Side-chain replacements in a nanobody against a bacterial GNAT family N-acetyltransferase

The surface that the nanobody covered on this GNAT family N-acetyltransferase was largely helical, with hydrophobic side chains bordered by loops, strands and several arginines and lysines. All structures and outcomes described here were predicted by computation, and none was tested in an experiment.

Target sequence: MIRIRKAKDSDFNDIWEIFHQVVKRGDTFAFDPKASKEDCSTLWMSPPVHTYVAEIQNKILGTYILRKNQPGLGAHVANAAYMVHPEARGQGIGKAMGSHSIKRARKLGFSAIQFNFVVSTNLVALQLWFKLGFKIVGTVPKAFHHTNLGLVDVYVMHRFV

Starting nanobody: QVQLVETGGGLVQPGGSLRLSCTASGYTFDDYVDNWVRQAPGKGLEWLSGIESKSGYTYYVDSVKGRFTISRDNAKNTLYLQMNSLQPDDTAVYFCARADDDDNFEYGKVYWGQGTQVTVSS

Structure prediction before any mutation:
């Protein structure tokens, strides 16, 4: 059973482990693979970011954040980022977090969620986002340097909440 | 390991139709999504459509919605793409791909076919 809850300060070491494992691969996120623990704290845990964790049997195996996509007049749209521990695949965690984040974004007062940077070669993520009602609304050519494939396109995806 | 083989590509006139097939063999995931993706000359990959192995739900990019239809024959382990109202900018190599439906954004295995050429030209 997957439980999703707001992150606590005491969760940070577990969140860092997931962040570190995910970004060092360099194939689905734009973050620097050498990002430090301090970079993670700033990006993932610092207000006004809304941080959540997904647990199975009290073990944190996933995390996501919601934040304003743009300040000011664009702040009614949320931006989100999600990570699943590499060793926890196949347990429904990403779908559970994706579904939870849609409901959470609405409760926080957002009208939509927008992803600005979905790597076009990440078919597993794309199919999940389509299942959750997101659509591709734009393509940014050659916007990501894939470690194995070179420059690849990035999608902008969006849905109302 | 899964092998995917596409067939059905070729030359077609603008406004014409073509049906692509993709036959899967070998071991595969318990839950998966089968996908069609294309690559036009000098361009990146463009995802077009997907179909879930269990539910049969289908997904389309807006540019092909209403013109292309994805389907499966589970008994033959074969994926189809019916393409209607083809235009020159549909010219591309078309690939089928089977992706693990495990919701792990970064580590899901994807098996790819070799691709089949579709050329839309007068």
């Amino acid at each position: 059973m997957i439980r999703i809850r707001k992150a606590k300060d005491s969760d940070f070491n577990d969140i860092w482990e997931i962040f570190h494992q995910v970004v060092k691969r360099g194939d689905t996120f734009a973050f620097d693979p050498k990002a430090s623990k301090e970079d993670c704290s700033t990006l993932w845990m610092s207000p006004p970011v809304h941080t959540y964790v997904a647990e199975i049997q009290n073990k944190i195996l996933g995390t996501y954040i919601l934040r304003k996509n743009q300040p000011g007049l664009g702040a009614h749209v949320a931006n989100a980022a999600y990570m699943v521990h590499p060793e926890a695949r196949g347990q429904g965690i990403g779908k559970a977090m994706g579904s939870h984040s849609i409901k959470r974004a609405r409760k926080l007062g957002f009208s939509a969620i927008q992803f600005n940077f979905v790597v076009s070669t990440n078919l597993v993520a794309l199919q999940l986002w389509f299942k959750l009602g997101f659509k591709i609304v734009g393509t940014v050519p050659k916007a990501f340097h894939h470690t194995n494939l070179g420059l690849v396109d990035v999608y902008v995806m969006h849905r109302f909440v | 390991q899964v092998q995917l083989v596409e067939t059905g590509g070729g030359l077609v006139q603008p406004g014409g139709s073509l049906r692509l097939s993709c036959t899967a063999s070998g071991y595969t995931f318990d839950d998966y999504v089968d996908n069609w993706v294309r690559q036009a000359p000098g361009k990146g990959l463009e995802w077009l459509s997907g179909i879930e192995s269990k539910s049969g739900y289908t997904y389309y990019v807006d540019s092909v919605k209403g013109r292309f239809t994805i389907s499966r024959d589970n008994a033959k382990n074969t994926l189809y793409l019916q393409m209607n109202s083809l235009q020159p900018d549909d010219t591309a190599v078309y690939f089928c791909a089977r992706a693990d439906d495990d919701d792990n954004f970064e580590y899901g295995k994807v098996y790819w076919g070799q691709g089949t050429q579709v050329t839309v030209s007068s």

Numbering ran sequentially along each chain, without an antibody scheme. At the start, the binder's CDR3 loop placed Phe105 among target Tyr82, Leu128 and Trp129, and its aspartates paired with target Arg89 and Lys131. The binder's framework rested against target Leu123 and Phe130.

The first mutant carried Tyr107→Glu in CDR3, and its predicted engagement of the target intensified. The tyrosine had lain against target Arg25 and Pro86. The glutamate hydrogen-bonded to target His146 and, through its backbone, to Thr28. These bonds apparently outweighed the nearby negative charge of target Asp27 and a lost salt bridge between binder Asp100 and target Arg89. This mutant became the working design.

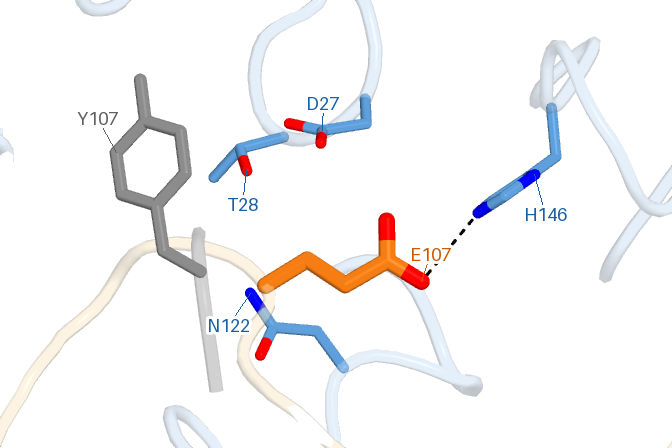
Tyr107→Glu with the old binder laid onto the new pose, showing the old side chain in gray, the new in orange, and target Asp27, Thr28 and His146 in blue. Here and below, any dashes link polar atoms that lie close in one sampled model; some don't hold up in repeat predictions, and the text doesn't count them.

Scoring Asp101→Leu with Glu106→Phe, both in CDR3, suggested much poorer binding. Leu101 gave up a salt bridge to target Lys131 and hardly reached the surface. Phe106 spread over target Val22, Phe29, Tyr82, Met83 and Val84, but could not keep the glutamate's hydrogen bond to the Val84 backbone. Extra packing seemed a poor trade for polar bonds, though neither replacement could be blamed alone.

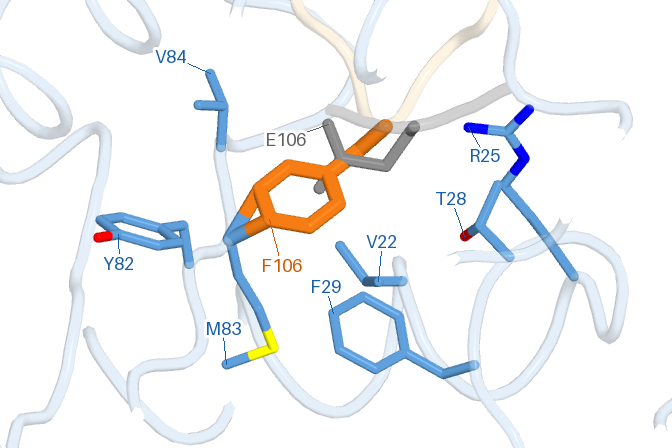
Glu106→Phe among target Val22, Phe29, Tyr82, Met83 and Val84.

Once Asp103→Phe was made in CDR3, the modelled interaction was undermined. The aspartate had touched target Lys95 and formed a salt bridge with Lys131. The ring lay against both lysines and target Leu128, which apparently did not repay the lost charge pair in this background.

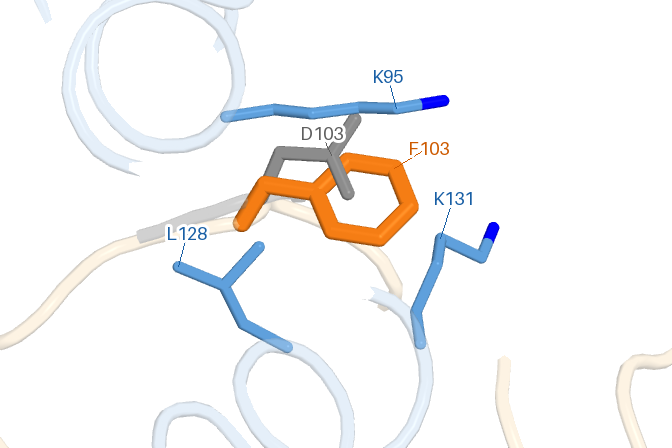
Asp103→Phe beside target Lys95, Leu128 and Lys131.

Once Phe105→Tyr was introduced in CDR3, the predicted interaction weakened sharply. The tyrosine kept the phenylalanine's contacts with target Tyr82, Trp129 and Asn122 and reached Ala125, but lost Val84, Gly94 and Leu128. This mostly nonpolar pocket probably could not house the added hydroxyl without displacing the ring.

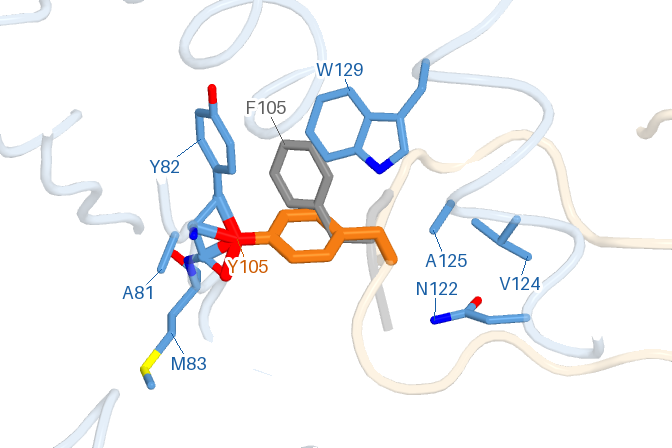
Phe105→Tyr among target Tyr82, Asn122, Ala125 and Trp129.

For Gly108→Ile in CDR3, the model expected binding to fall. Glycine had only grazed target Arg89 and Val124, whereas isoleucine leaned on Arg89. The added contact did not explain the decline; a branched side chain may have restricted the shape of the loop.

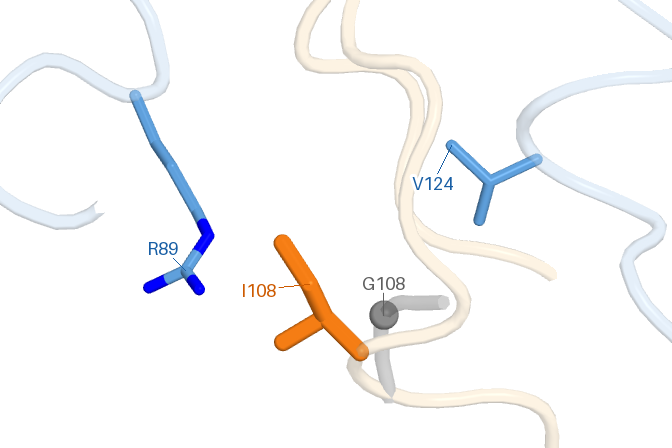
Gly108→Ile near target Arg89 and Val124.

With Glu52→Lys in CDR2 and Asp102→Trp in CDR3, predicted engagement waned severely, and the binder could not be placed reliably. Glu52 had sat near target Lys131, and Asp102 had formed a salt bridge with target Arg89. Removing acids and adding a positive charge plausibly clashed with this basic surface, but there were no trustworthy new contacts to check.

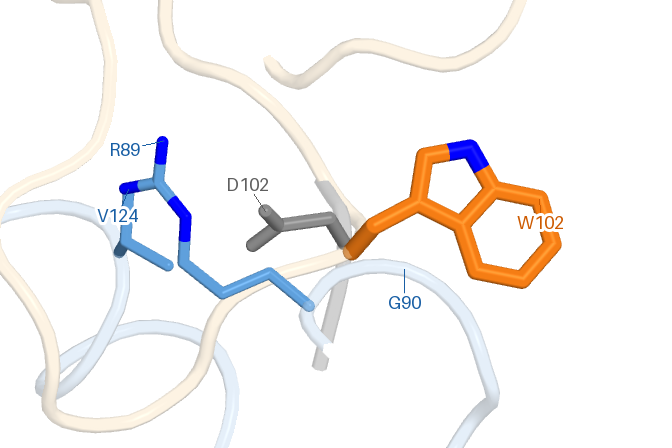
Asp102→Trp with target Arg89, Gly90 and Val124.

Scoring Val33→Thr in CDR1 with Glu106→Leu in CDR3 suggested poorer binding. Thr33 kept the valine's contact with target Gln127 and added a hydrogen bond to it. Leu106 touched target Val22 and Pro86 but lacked the glutamate's hydrogen bonds with Val84 and Arg89. That loss looked the likelier cause, although the replacements were not tested separately.

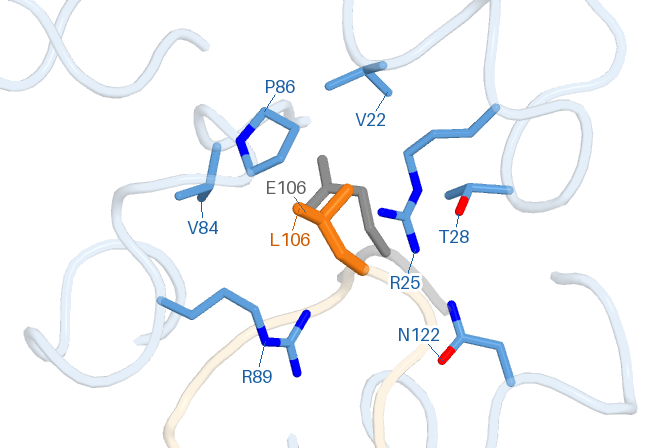
Glu106→Leu among target Val22, Val84, Pro86 and Arg89.

Once Gly108→Gln was made, the computed interaction was undermined. Glutamine offered target Arg89 a hydrogen bond that glycine had not, while binder Ala99 and Glu106 lost their packing against target Leu123 and Val22, respectively. Since both a polar and a nonpolar side chain had fared worse here, the loop probably benefited from glycine's small size or flexibility.

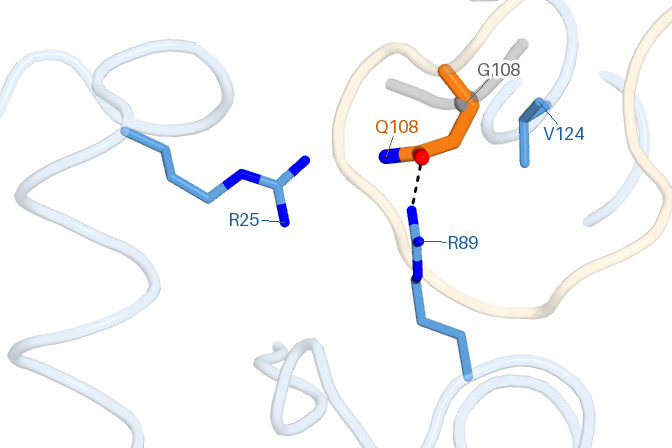
Gly108→Gln near target Arg25, Arg89 and Val124.

For Ala99→Asp in CDR3, the model expected binding to fall steeply, and it found no dependable arrangement of the complex. Alanine had rested against target Leu123. Pressing a carboxylate against that hydrophobic side chain would presumably strip it of water without supplying a partner.

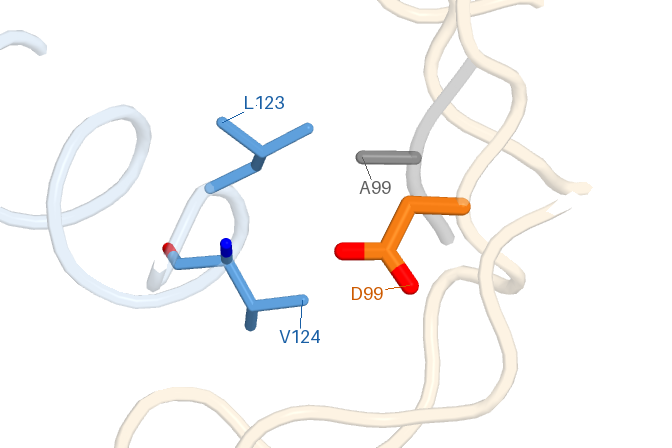
Ala99→Asp with target Leu123 and Val124.

Predicted engagement of the target by the Val110→Gln mutant intensified. At this CDR3 position, valine had simply touched target Leu123. Glutamine preserved that contact and hydrogen-bonded to the backbone of target Thr121 and Leu123, so the gain probably came from adding polar anchors without sacrificing packing. The replacement joined Glu107 in the working design.

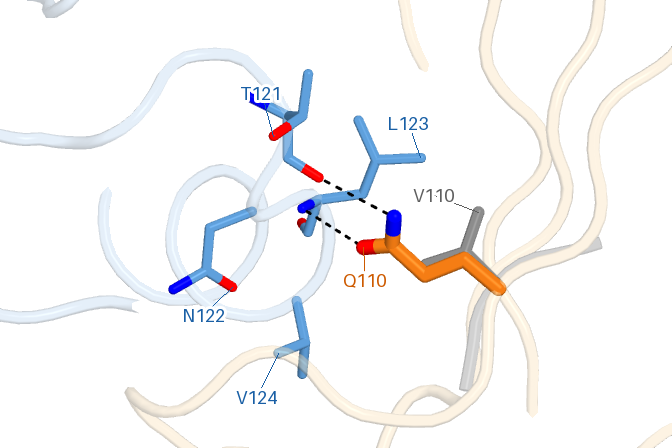
Val110→Gln beside target Thr121, Asn122, Leu123 and Val124.

Scoring Asn104→Gly with Glu107→Tyr, both in CDR3, suggested essentially unchanged binding. Gly104 lost most of the asparagine's contact with target Arg89. Tyr107 hydrogen-bonded to target His146, as the glutamate had, and added a bond to Thr121 and broader packing. Gains and losses may have cancelled, and the working design stayed as it was.

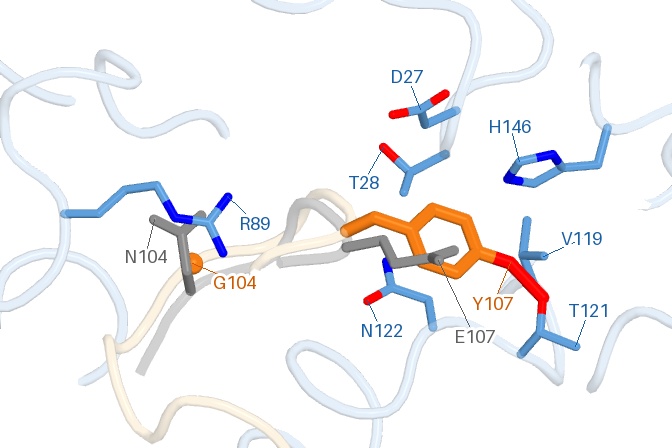
Glu107→Tyr and Asn104→Gly with target Asp27, Arg89, Thr121 and His146.

Once Tyr59→Trp in CDR2 and Glu107→Asp in CDR3 were introduced, the modelled interaction weakened. Trp59 covered the same target residues as the tyrosine, Phe130 and Lys131. Asp107 formed a salt bridge with target Arg25 but lost the glutamate's hydrogen bonds, including that to His146. The shorter acid may have lacked the reach, though a cost from the tryptophan could not be excluded.

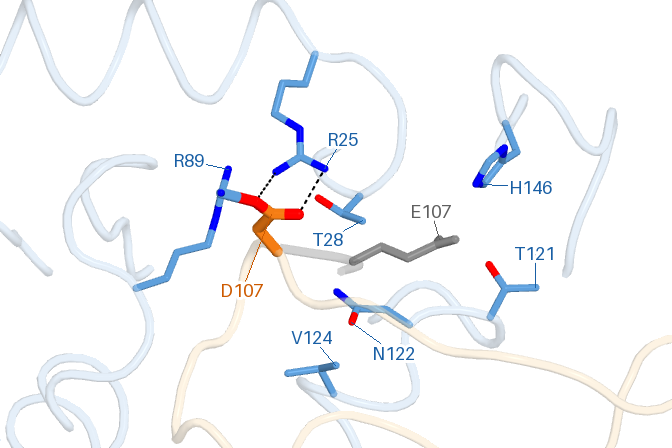
Glu107→Asp with target Arg25, Thr28, Asn122 and His146.

For Glu106→Tyr, the model expected binding to hold. Both residues touched target Val22; glutamate had hydrogen-bonded to Thr28, whereas tyrosine lay against Thr28 and Val84 and bonded to the Val84 backbone. Its hydroxyl may have supplied the polar tip that phenylalanine and leucine lacked. The working design retained Glu106.

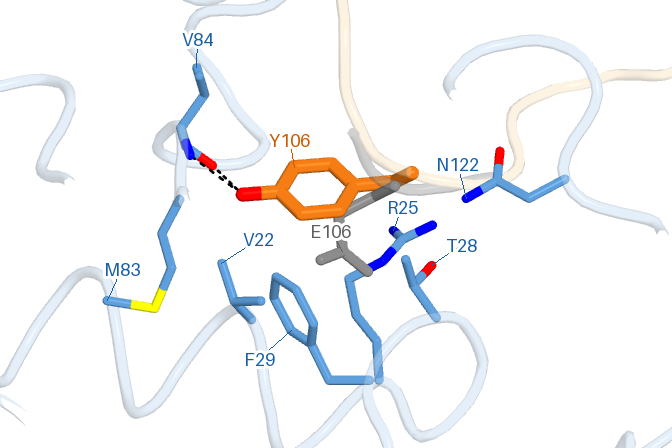
Glu106→Tyr among target Val22, Thr28 and Val84.

With Tyr59→Ser in CDR2 and Asp103→Phe in CDR3, predicted engagement intensified. Ser59 kept contact with target Phe130 but released Lys131, which now formed a salt bridge with binder Glu52 in place of Asp101 and Asp103. Phe103 left the aspartate's site by target Lys95 and Leu128 to lie against Arg89, whose salt bridge to binder Asp102 was lost. Because Asp103→Phe alone had hurt an earlier working design, its effect probably depended on context, and the smaller serine may have let the interface resettle. Both replacements were carried forward.

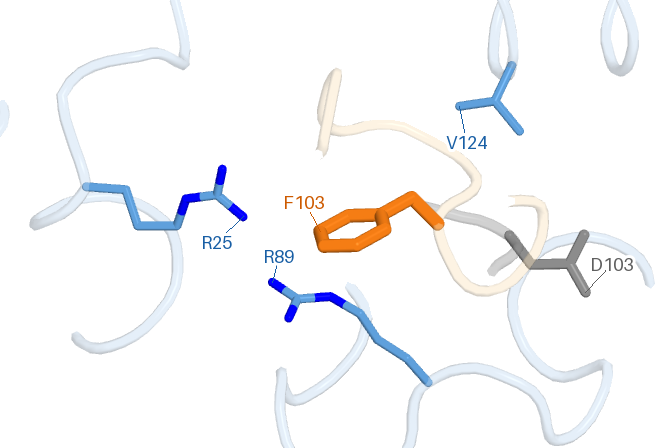
Asp103→Phe near target Arg25, Arg89 and Val124, with the old binder laid onto the new pose.

Scoring Glu52→Asp in CDR2 suggested poorer binding. Aspartate retained the salt bridge to target Lys131 and added a hydrogen bond to Gln127. Elsewhere, binder Asp62 lost its salt bridge to target Lys135, and binder Phe103 came off target Arg89. Other contacts formed, so the cause was uncertain, but the shorter side chain may have pulled the binder into a less favorable position.

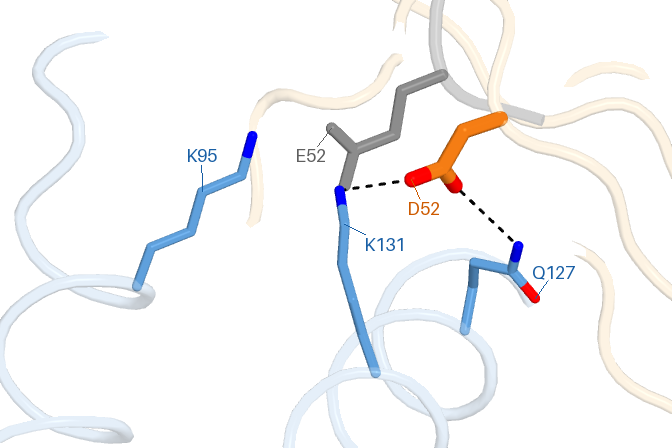
Glu52→Asp with target Lys95, Gln127 and Lys131.

Once Glu52→His in CDR2 and Asn104→Met in CDR3 were made, the computed interaction was badly undermined. His52 only brushed target Gln127 and lost the salt bridge to Lys131. Met104 found no lasting partner, whereas asparagine had rested on target Gly94. Either loss could have contributed, and neither replacement was kept.

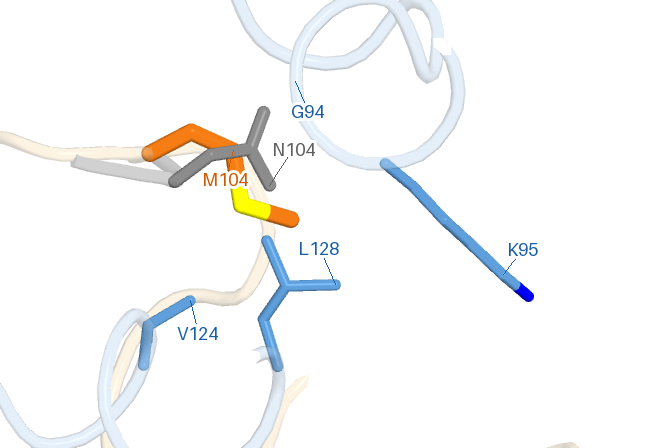
Asn104→Met with target Gly94, Lys95, Val124 and Leu128.

The best design overall carried Tyr59→Ser, Asp103→Phe, Tyr107→Glu and Val110→Gln. It was predicted to bind far better than the starting nanobody, with a confidently modelled interface.

Final nanobody: QVQLVETGGGLVQPGGSLRLSCTASGYTFDDYVDNWVRQAPGKGLEWLSGIESKSGYTSYVDSVKGRFTISRDNAKNTLYLQMNSLQPDDTAVYFCARADDDFNFEEGKQYWGQGTQVTVSS

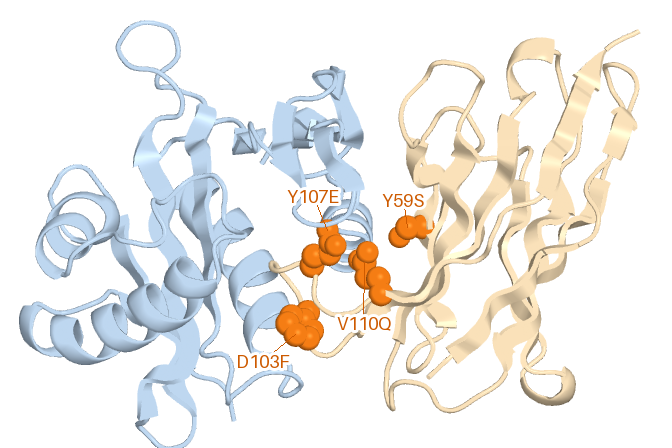
The whole final complex, with the target in pale blue, the binder in pale orange and the side chains that differ from the start as orange spheres.

Taken together, the predictions favored a binder with Phe105 in the pocket formed by target Tyr82, Val84, Leu128 and Trp129, supported by framework Trp47 and Trp112 against target Phe130 and Leu123. Around this core they favored polar side chains with enough reach: Gln110 for the target backbone at Thr121 and Leu123, Glu107 for target His146, Glu52 for target Lys131, and glutamate or tyrosine at binder position 106. Binder Ser59 and Phe103 were favored as a pair. The predictions argued against a hydroxyl on the ring at binder position 105, an acid at 99, a larger residue in place of Gly108 and a shorter acid at 52, and they usually penalized trading polar bonds for hydrophobic bulk.